# Shaping an antibody against a TusA family sulfurtransferase

A tryptophan is the only aromatic residue in the patch of this sulfurtransferase TusA family protein that our antibody Fv faces. Every binding effect below is a prediction, drawn from structures that are themselves computed.

Target: MTSSSPSSSPPTSSSPGDELDIRGEVCPFTFVRTKLALESLPMGSVLRVITDHEPASRNIPRSATEWGQEVVAVAPLSPGIWAIDLRKRVR

Starting Fv: VH: EVKLDETGGGLVQPGRPMKLSCVASGFNFETFNMNWVRQSPEKGLEWVAQILLSILDSETYYSDSVKGRFTISRDDSKSSVYLQMNNLRAEDMGIYYCTSQFLERSYWGQGTLVTVSA VL: DVVMTQTPLSLPVSLGDQASISCRSSQSLVHSDGNTFLHWYLQKPGQSPKLLIYKVSNRASGVPDRFSGSGSGTDFTLKISRVEAEDLGVYFCSQFNYKTTTFGGGTKLEIK

Modelled complex:
């Protein structure tokens, strides 16, 4: 978390502000949906992608990194469901 | 700054109900699972209940020791999580923490004391 | 249900000593996706628990490098290379198995 003046608004948070639920999707549509959603957000936004497709928990972070976006976190939310948090760094 | 503020604890007679509340600030509350964890000298830290984030239908889970008696709920518009405790027993006594964790992001309130006494 | 067993229950030390705390689970904590959600917390008197180590060996932000976590499967260790006064308190391990969380019984680190 980047610090700013004590009386100003908090700096950019790593907590997600937007969510995309792609449960039921499989690759490559998992990344297609992710790309479209992240492109629609302002720079610096954190998008949480929710998937029940375990390969997407590896493939989306890899593809996002290759695209130039930041992978903030990859972790389970519940049995069989993963969160992938991405920060928009390009476009 | 992230804050979790628990309220609602106090003295209660066995068999009676009590409702705890926790108000969150400083993070996007709606994107986190929320938990209640209690602490007593006899049992240490004991997980009580979890409620998933709303996009996962706010699904709930309970420890066996409270299942059927306690209900966790959330209200994202108020950034709040609740614990309705029914038919309280002596073994339910302790400090109740509202908490959330996602990797290194670990948030705990200061706790609210529940005393169960005749 | 996963049972977490911590030893010792009490660990008296002199400042500057190395301390080692063990946490053992009743079953493997390696999940099918390769993750192990074994965490360590420190609770100082009058405070709520604070995260020290997540996923076995990763230090949380602001945690000094004198703290290290290690282990795999069912056996895990927290080491403090040089105990300082601010390290005193109760240490807890926990596990998350994607559905429930369980905690160890705690280890009190205290001055001899």
């Amino acid at each position: 978390m980047t610090s700013s003046s004590p009386s100003s608004s908090p700096p950019t948070s790593s907590s997600p502000g937007d969510e995309l639920d792609i449960r039921g999707e499989v690759c490559p549509f998992t990344f297609v949906r992710t790309k479209l959603a992240l492109e629609s957000l302002p720079m610096g936004s954190v998008l949480r992608v929710i998937t029940d497709h375990e390969p997407a928990s590896r493939n989306i972070p890899r593809s996002a990194t290759e695209w130039g976006q930041e992978v903030v976190a990859v972790a389970p939310l519940s049995p069989g469901i993963w969160a992938i948090d991405l920060r928009k760094r390009v476009r | 700054e992230v804050k979790l503020d628990e309220t609602g604890g106090g003295l209660v007679q066995p068999g009676r109900p009590m409702k705890l509340s926790c108000v969150a600030s400083g993070f996007n509350f709606e994107t986190f699972n929320m938990n209640w964890v209690r602490q007593s000298p006899e049992k240490g830290l004991e997980w009580v209940a979890q409620i998933l984030l709303s996009i996962l239908d706010s699904e709930t889970y309970y420890s066996d020791s409270v299942k059927g008696r306690f209900t966790i709920s959330r209200d994202d518009s108020k950034s709040s999580v609740y614990l309705q405790m029914n038919n309280l027993r002596a073994e339910d006594m302790g400090i109740y923490y509202c908490t959330s964790q996602f990797l290194e992001r670990s948030y705990w309130g200061q706790g609210t004391l529940v005393t169960v006494s005749a | 249900d996963v049972v977490m067993t911590q030893t010792p229950l009490s660990l008296p030390v002199s400042l500057g000593d190395q301390a080692s705390i063990s946490c053992r689970s009743s079953q493997s904590l390696v999940h099918s996706d390769g993750n192990t959600f074994l965490h360590w917390y420190l609770q100082k008197p009058g405070q709520s628990p604070k995260l020290l180590i997540y996923k076995v060996s990763n230090r949380a932000s602001g945690v000094p490098d004198r703290f290290s976590g290690s282990g795999s499967g069912t056996d895990f260790t927290l080491k403090i290379s040089r105990v300082e006064a601010e390290d005193l308190g109760v240490y807890f391990c926990s596990q998350f198995n994607y559905k429930t969380t369980t905690f160890g019984g705690g280890t009190k680190l205290e001055i001899k």

HC and LC mark the binder's heavy and light chains, each numbered sequentially rather than by an antibody scheme. Each trial mutates the running best and is compared with it.

## HC I55M

Does I55M reduce predicted binding? No, it increases it, and becomes the running best. In CDR-H2, methionine keeps isoleucine's packing against target E19, D21 and I50 and its backbone hydrogen bond to R23, while LC K99 gains target P79. The flexible, unbranched chain may fit more easily, though the contacts barely distinguish the two.

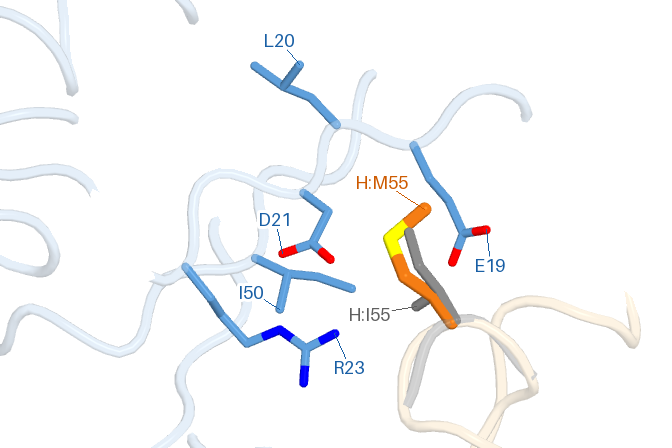
HC I55M by target E19, D21 and I50, with the old side chain gray, the new orange and the target blue. Throughout, dashed lines are the polar contacts of just the one model drawn; a bond that most other predictions lack is treated as absent in the text.

## HC M55H, LC D33Y, LC Y98S

Do these mutations favour or disfavour binding? The model disfavours them. The Fv docks differently: HC H55 moves to target V74, LC Y33 (CDR-L1) to target F31, K35, E66 and W67, and LC S98 (CDR-L3) from target P76 to E66. No single mutation can be blamed.

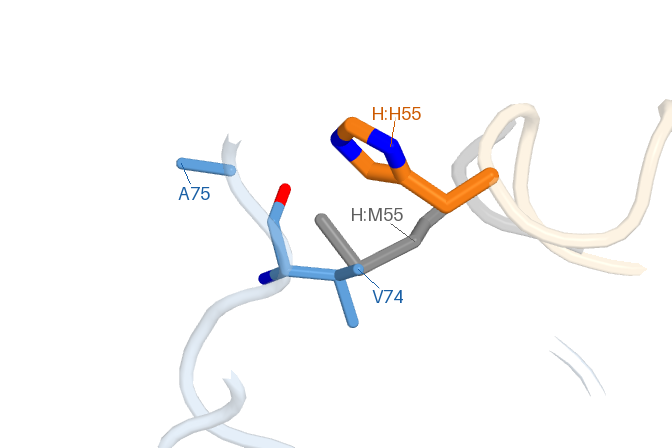
HC M55H near target V74 and A75, with the old binder laid onto the new pose.

## HC F27L, HC L53Q, HC F102P

Keep or toss, binding-wise? Toss; predicted binding worsens greatly, and no reliable pose emerges. HC F27 (CDR-H1) only grazed the target, but HC L53 (CDR-H2) touched target L77, and HC F102 (CDR-H3) covered target R48, A73, A75, L77 and A83. Losing that broad ring is a plausible cause.

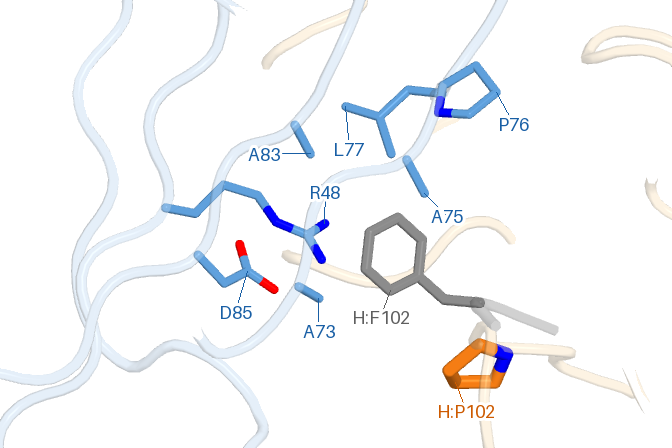
HC F102P overlaid on the earlier pose, near target A75, L77 and A83.

## HC L56Q, LC F37W, LC Y98F

How does this trio affect affinity? Predicted affinity falls sharply, leaving the placement uncertain. HC L56 (CDR-H2) lay against target R23, L77 and I81, largely greasy company that may suit glutamine poorly. Both LC mutations also alter rings resting on target P76.

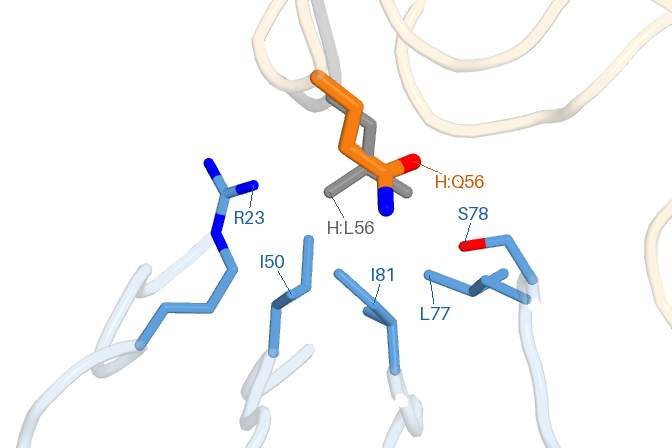
HC L56Q overlaid on the earlier pose, near target R23, L77 and I81.

## HC N28M, HC E30H, LC F37Y

Are these tolerated without loss of affinity? Yes, predicted affinity even improves, and all three carry forward. In CDR-H1, M28 trades a hydrogen bond to target P16's backbone for packing on P16 and G17, while H30 removes a negative charge near target E19. In CDR-L1, Y37 stays on target P76, and LC H31 and D33 settle against target W82. The credit cannot be divided.

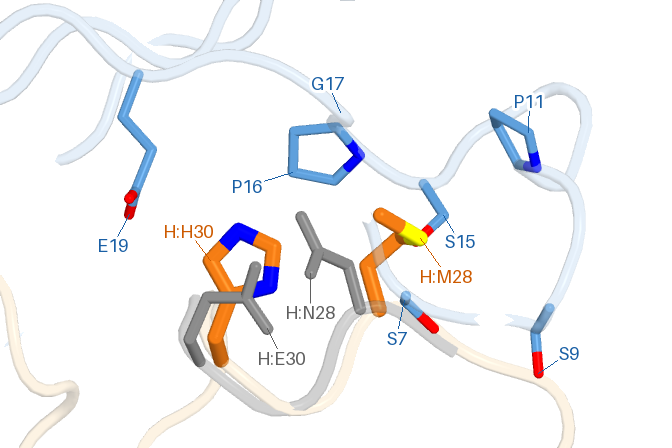
HC N28M and E30H beside target P16, G17 and E19.

## LC D33Y

Does D33Y alone reduce predicted binding? Yes, greatly. Aspartate accepted a hydrogen bond from target W82, whereas tyrosine lies against target E54 and R58. The pose shifts, and LC H31 loses target P76 and W82. A compact acceptor seems to suit the tryptophan better.

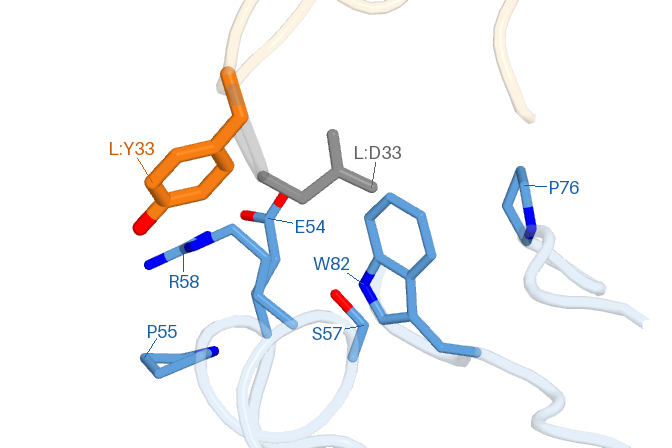
LC D33Y among target E54, R58 and W82.

## HC M55I, HC L56F, HC R105T

Is binding favoured or disfavoured here? It is strongly disfavoured in the model, which finds no dependable pose. Position 55 reverts, phenylalanine may crowd target L77 and I81, and CDR-H3 gives up R105's salt bridge to target D85 and hydrogen bond to S14's backbone. Any of these could contribute.

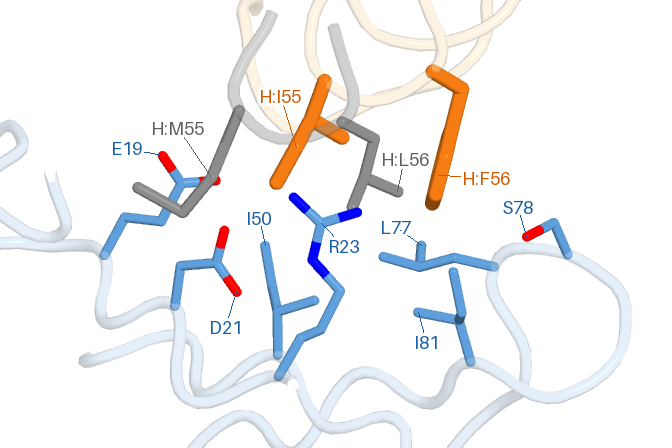
HC L56F and M55I near target E19, R23, L77 and I81.

## HC N33G, HC L56Y, LC S32A

Should we keep or toss these? Toss; predicted binding is far worse, with no settled pose. Glycine cannot reproduce the side-chain hydrogen bond from HC N33 (CDR-H1) to target L77's backbone, and tyrosine is bulky for leucine's place. LC S32 (CDR-L1) merely brushed target E54 and W82.

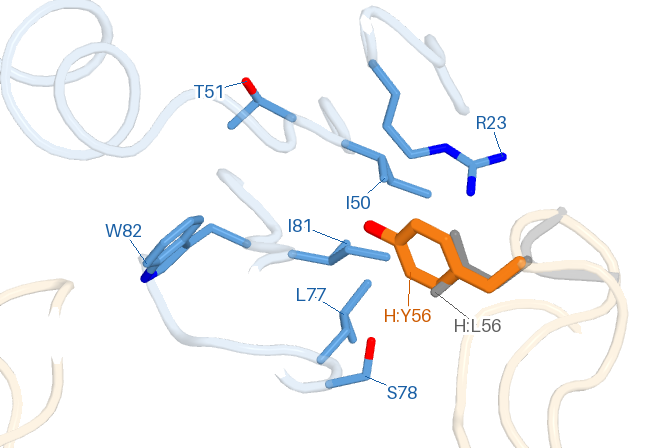
HC L56Y overlaid on the earlier pose, near target R23, L77 and I81.

## HC F27M, HC R105Y, LC S32N

What happens to affinity? It is predicted to drop steeply, and the docking becomes uncertain. Only HC R105 had firm target contacts, including the D85 salt bridge. However, HC F27 may support its loop from within, so the cause remains open.

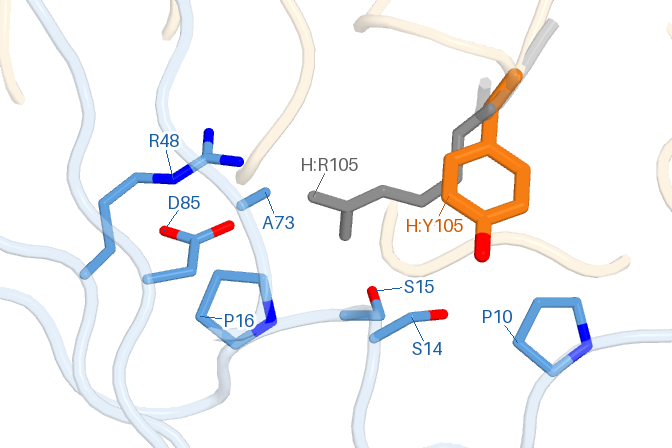
HC R105Y near target S14, R48 and D85.

## HC N33S

Is N33S tolerated without loss of affinity? No, much predicted affinity is lost. Serine is apparently too short to reach target L77's backbone. Other contacts vanish too, including HC T31 with target P16 and HC F102 with target R48, suggesting that asparagine steadies the wider interface.

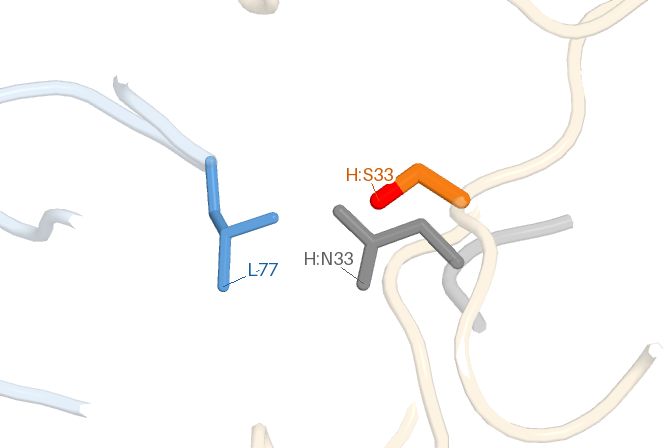
HC N33S beside target L77.

## HC L53M, HC R105F, LC Y98P

Do these reduce predicted binding? No, they increase it, and give the new running best. In a shifted pose, HC M53 leaves target L77 for E19, R48 and I50, and LC P98 sits on target P76 and S78 rather than P79. HC F105 packs against target S14 and V72, sacrificing the salt bridge but removing a positive charge near target R48. That bridge is thus dispensable in this combination.

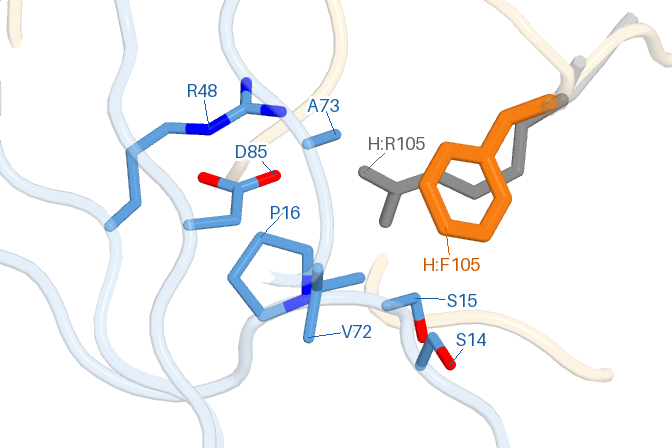
HC R105F among target S14, R48, V72 and D85.

## HC F102D

Does F102D favour or disfavour binding? It heavily disfavours predicted binding, and no credible pose remains. Aspartate removes the ring covering target A73, A75, L77 and A83, and puts a charge on that nonpolar surface. Nearby target R48 evidently cannot compensate.

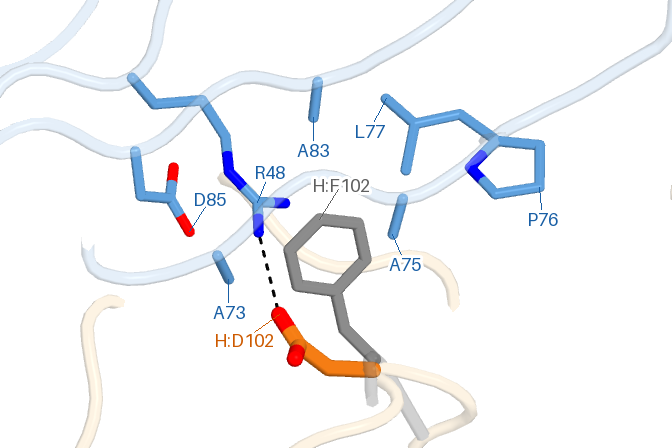
HC F102D facing target R48, A75, L77 and A83.

## HC M53F, HC F102M, LC P98V

Are these worth keeping for binding? No; the prediction worsens greatly and yields no trustworthy pose. All three remain hydrophobic, so shape probably matters. Methionine lacks HC F102's flat face, phenylalanine may crowd target R48 and I50, and valine loosens proline's backbone constraint.

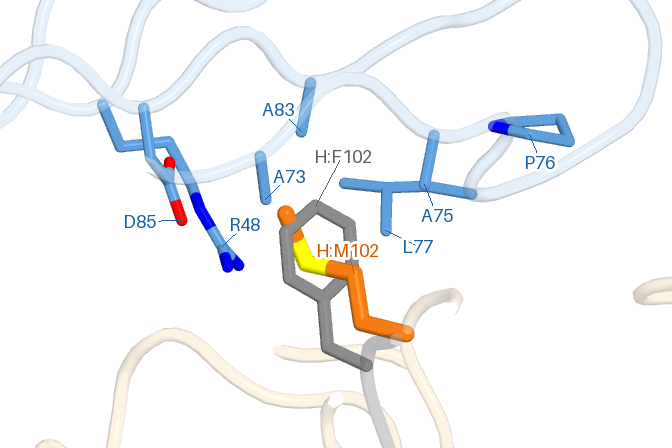
HC F102M facing target A73, A75, L77 and A83.

## HC F105Y

What does F105Y do to affinity? Predicted affinity decreases. Tyrosine hydrogen-bonds to target S14's backbone and touches P10 and S15, but leaves V72. A bond to this probably flexible tail may be worth less than packing on the strand.

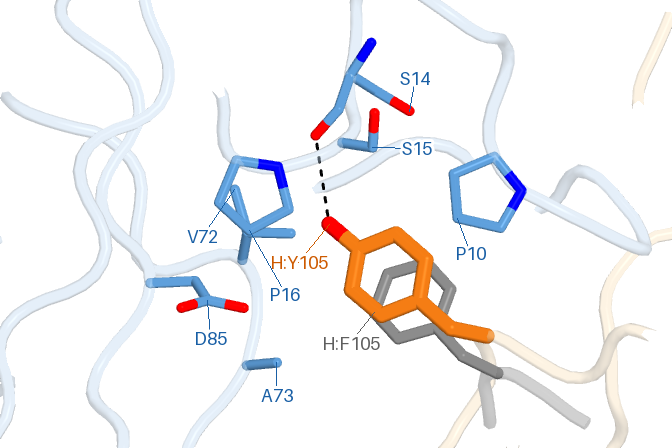
HC F105Y among target P10, S14, S15 and V72.

## HC L103K, HC F105S, LC S32M

Does affinity survive these mutations? No, it falls far in the model. In CDR-H3, K103 retains only target A73 of leucine's A73, V74 and A75, while S105 makes no stable contact. LC M32 gains packing on target W82, apparently too little to offset the losses.

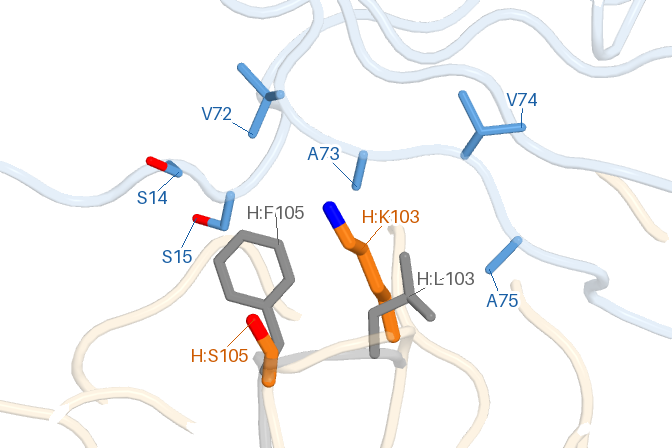
HC L103K and F105S along target V72 to A75.

## HC L103G

Does L103G reduce predicted binding? No, binding holds about level, and the running best keeps leucine. Glycine only skims target A75, but the pose shifts, bringing HC F102 onto target V74 and D85 and LC F96 onto target P76. These gains may balance the lost packing and CDR-H1 hydrogen bonds.

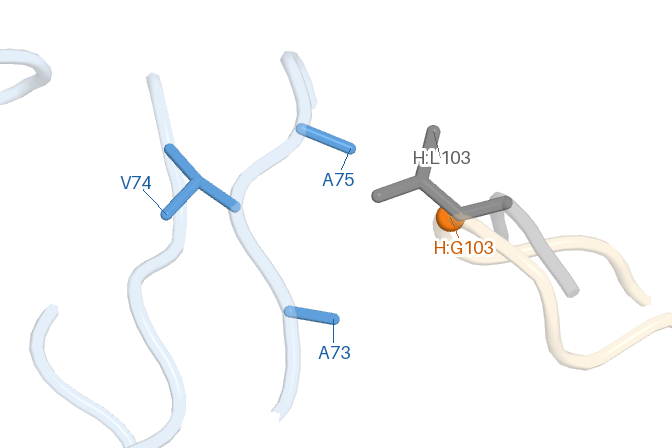
HC L103G beside target A73, V74 and A75.

## HC L52H, HC M53R, HC E104W

Do these help or hinder binding? They are predicted to hinder it badly, leaving the pose unresolved. HC L52 (CDR-H2) rested on target S78, and arginine at HC 53 would approach target R48, risking repulsion. Tryptophan adds bulk where HC E104 (CDR-H3) only grazed target V72 and A73. Their effects cannot be separated.

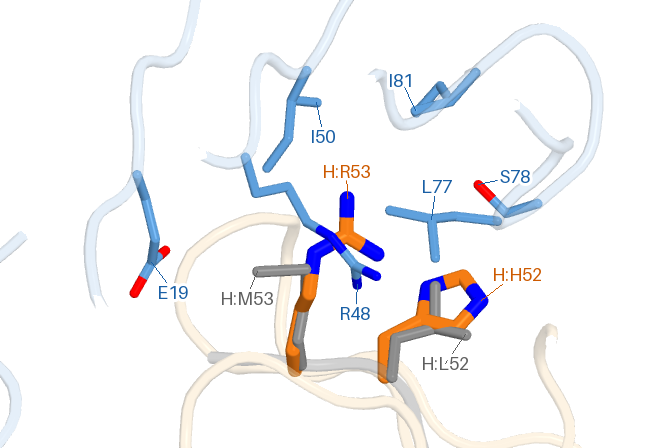
HC M53R and L52H overlaid on the earlier pose, near target E19, R48 and S78.

## LC P98F

P98F: keep or toss? Toss; predicted binding worsens. Phenylalanine adds target L77 to proline's P76 and S78, but LC D33 loses target E54 and its hydrogen bond to W82, and HC F32 loses target P16. The larger ring may nudge other loops out of place.

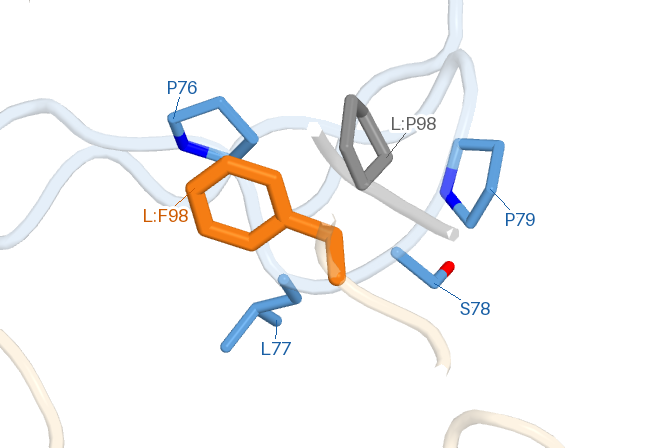
LC P98F against target P76, L77 and S78.

## What this target wants

The overall best carries HC N28M, E30H, L53M, I55M and R105F with LC F37Y and Y98P. Its modelled interface is confident, and its predicted binding far exceeds the starting design's.

Final Fv: VH: EVKLDETGGGLVQPGRPMKLSCVASGFMFHTFNMNWVRQSPEKGLEWVAQILMSMLDSETYYSDSVKGRFTISRDDSKSSVYLQMNNLRAEDMGIYYCTSQFLEFSYWGQGTLVTVSA VL: DVVMTQTPLSLPVSLGDQASISCRSSQSLVHSDGNTYLHWYLQKPGQSPKLLIYKVSNRASGVPDRFSGSGSGTDFTLKISRVEAEDLGVYFCSQFNPKTTTFGGGTKLEIK

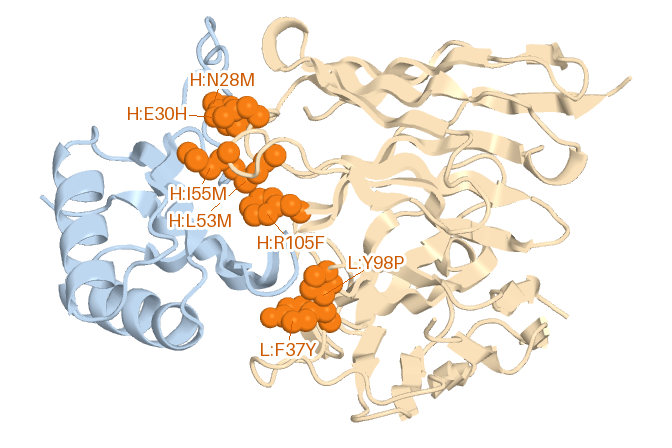
The final complex, with the target pale blue, the binder pale orange and mutated side chains as orange spheres.

The predictions favour phenylalanine at HC 102, spread over the target's alanine-rich strands, flanked by two precise hydrogen bonds: HC N33 to the backbone of target L77, and LC D33 to target W82. They also prefer flexible methionine at HC 55, phenylalanine over tyrosine at HC 105, and compact proline over phenylalanine at LC 98. HC M28, H30 and M53 and LC Y37 are supported only in combination, and HC L56 was replaced only in groups, all predicted to bind far worse. HC 103 can spare its side chain.

On these predictions, avoid charge at HC 102, a shorter side chain at HC 33, and bulky rings at LC 33 or 98. An added contact may not pay if it displaces an established one.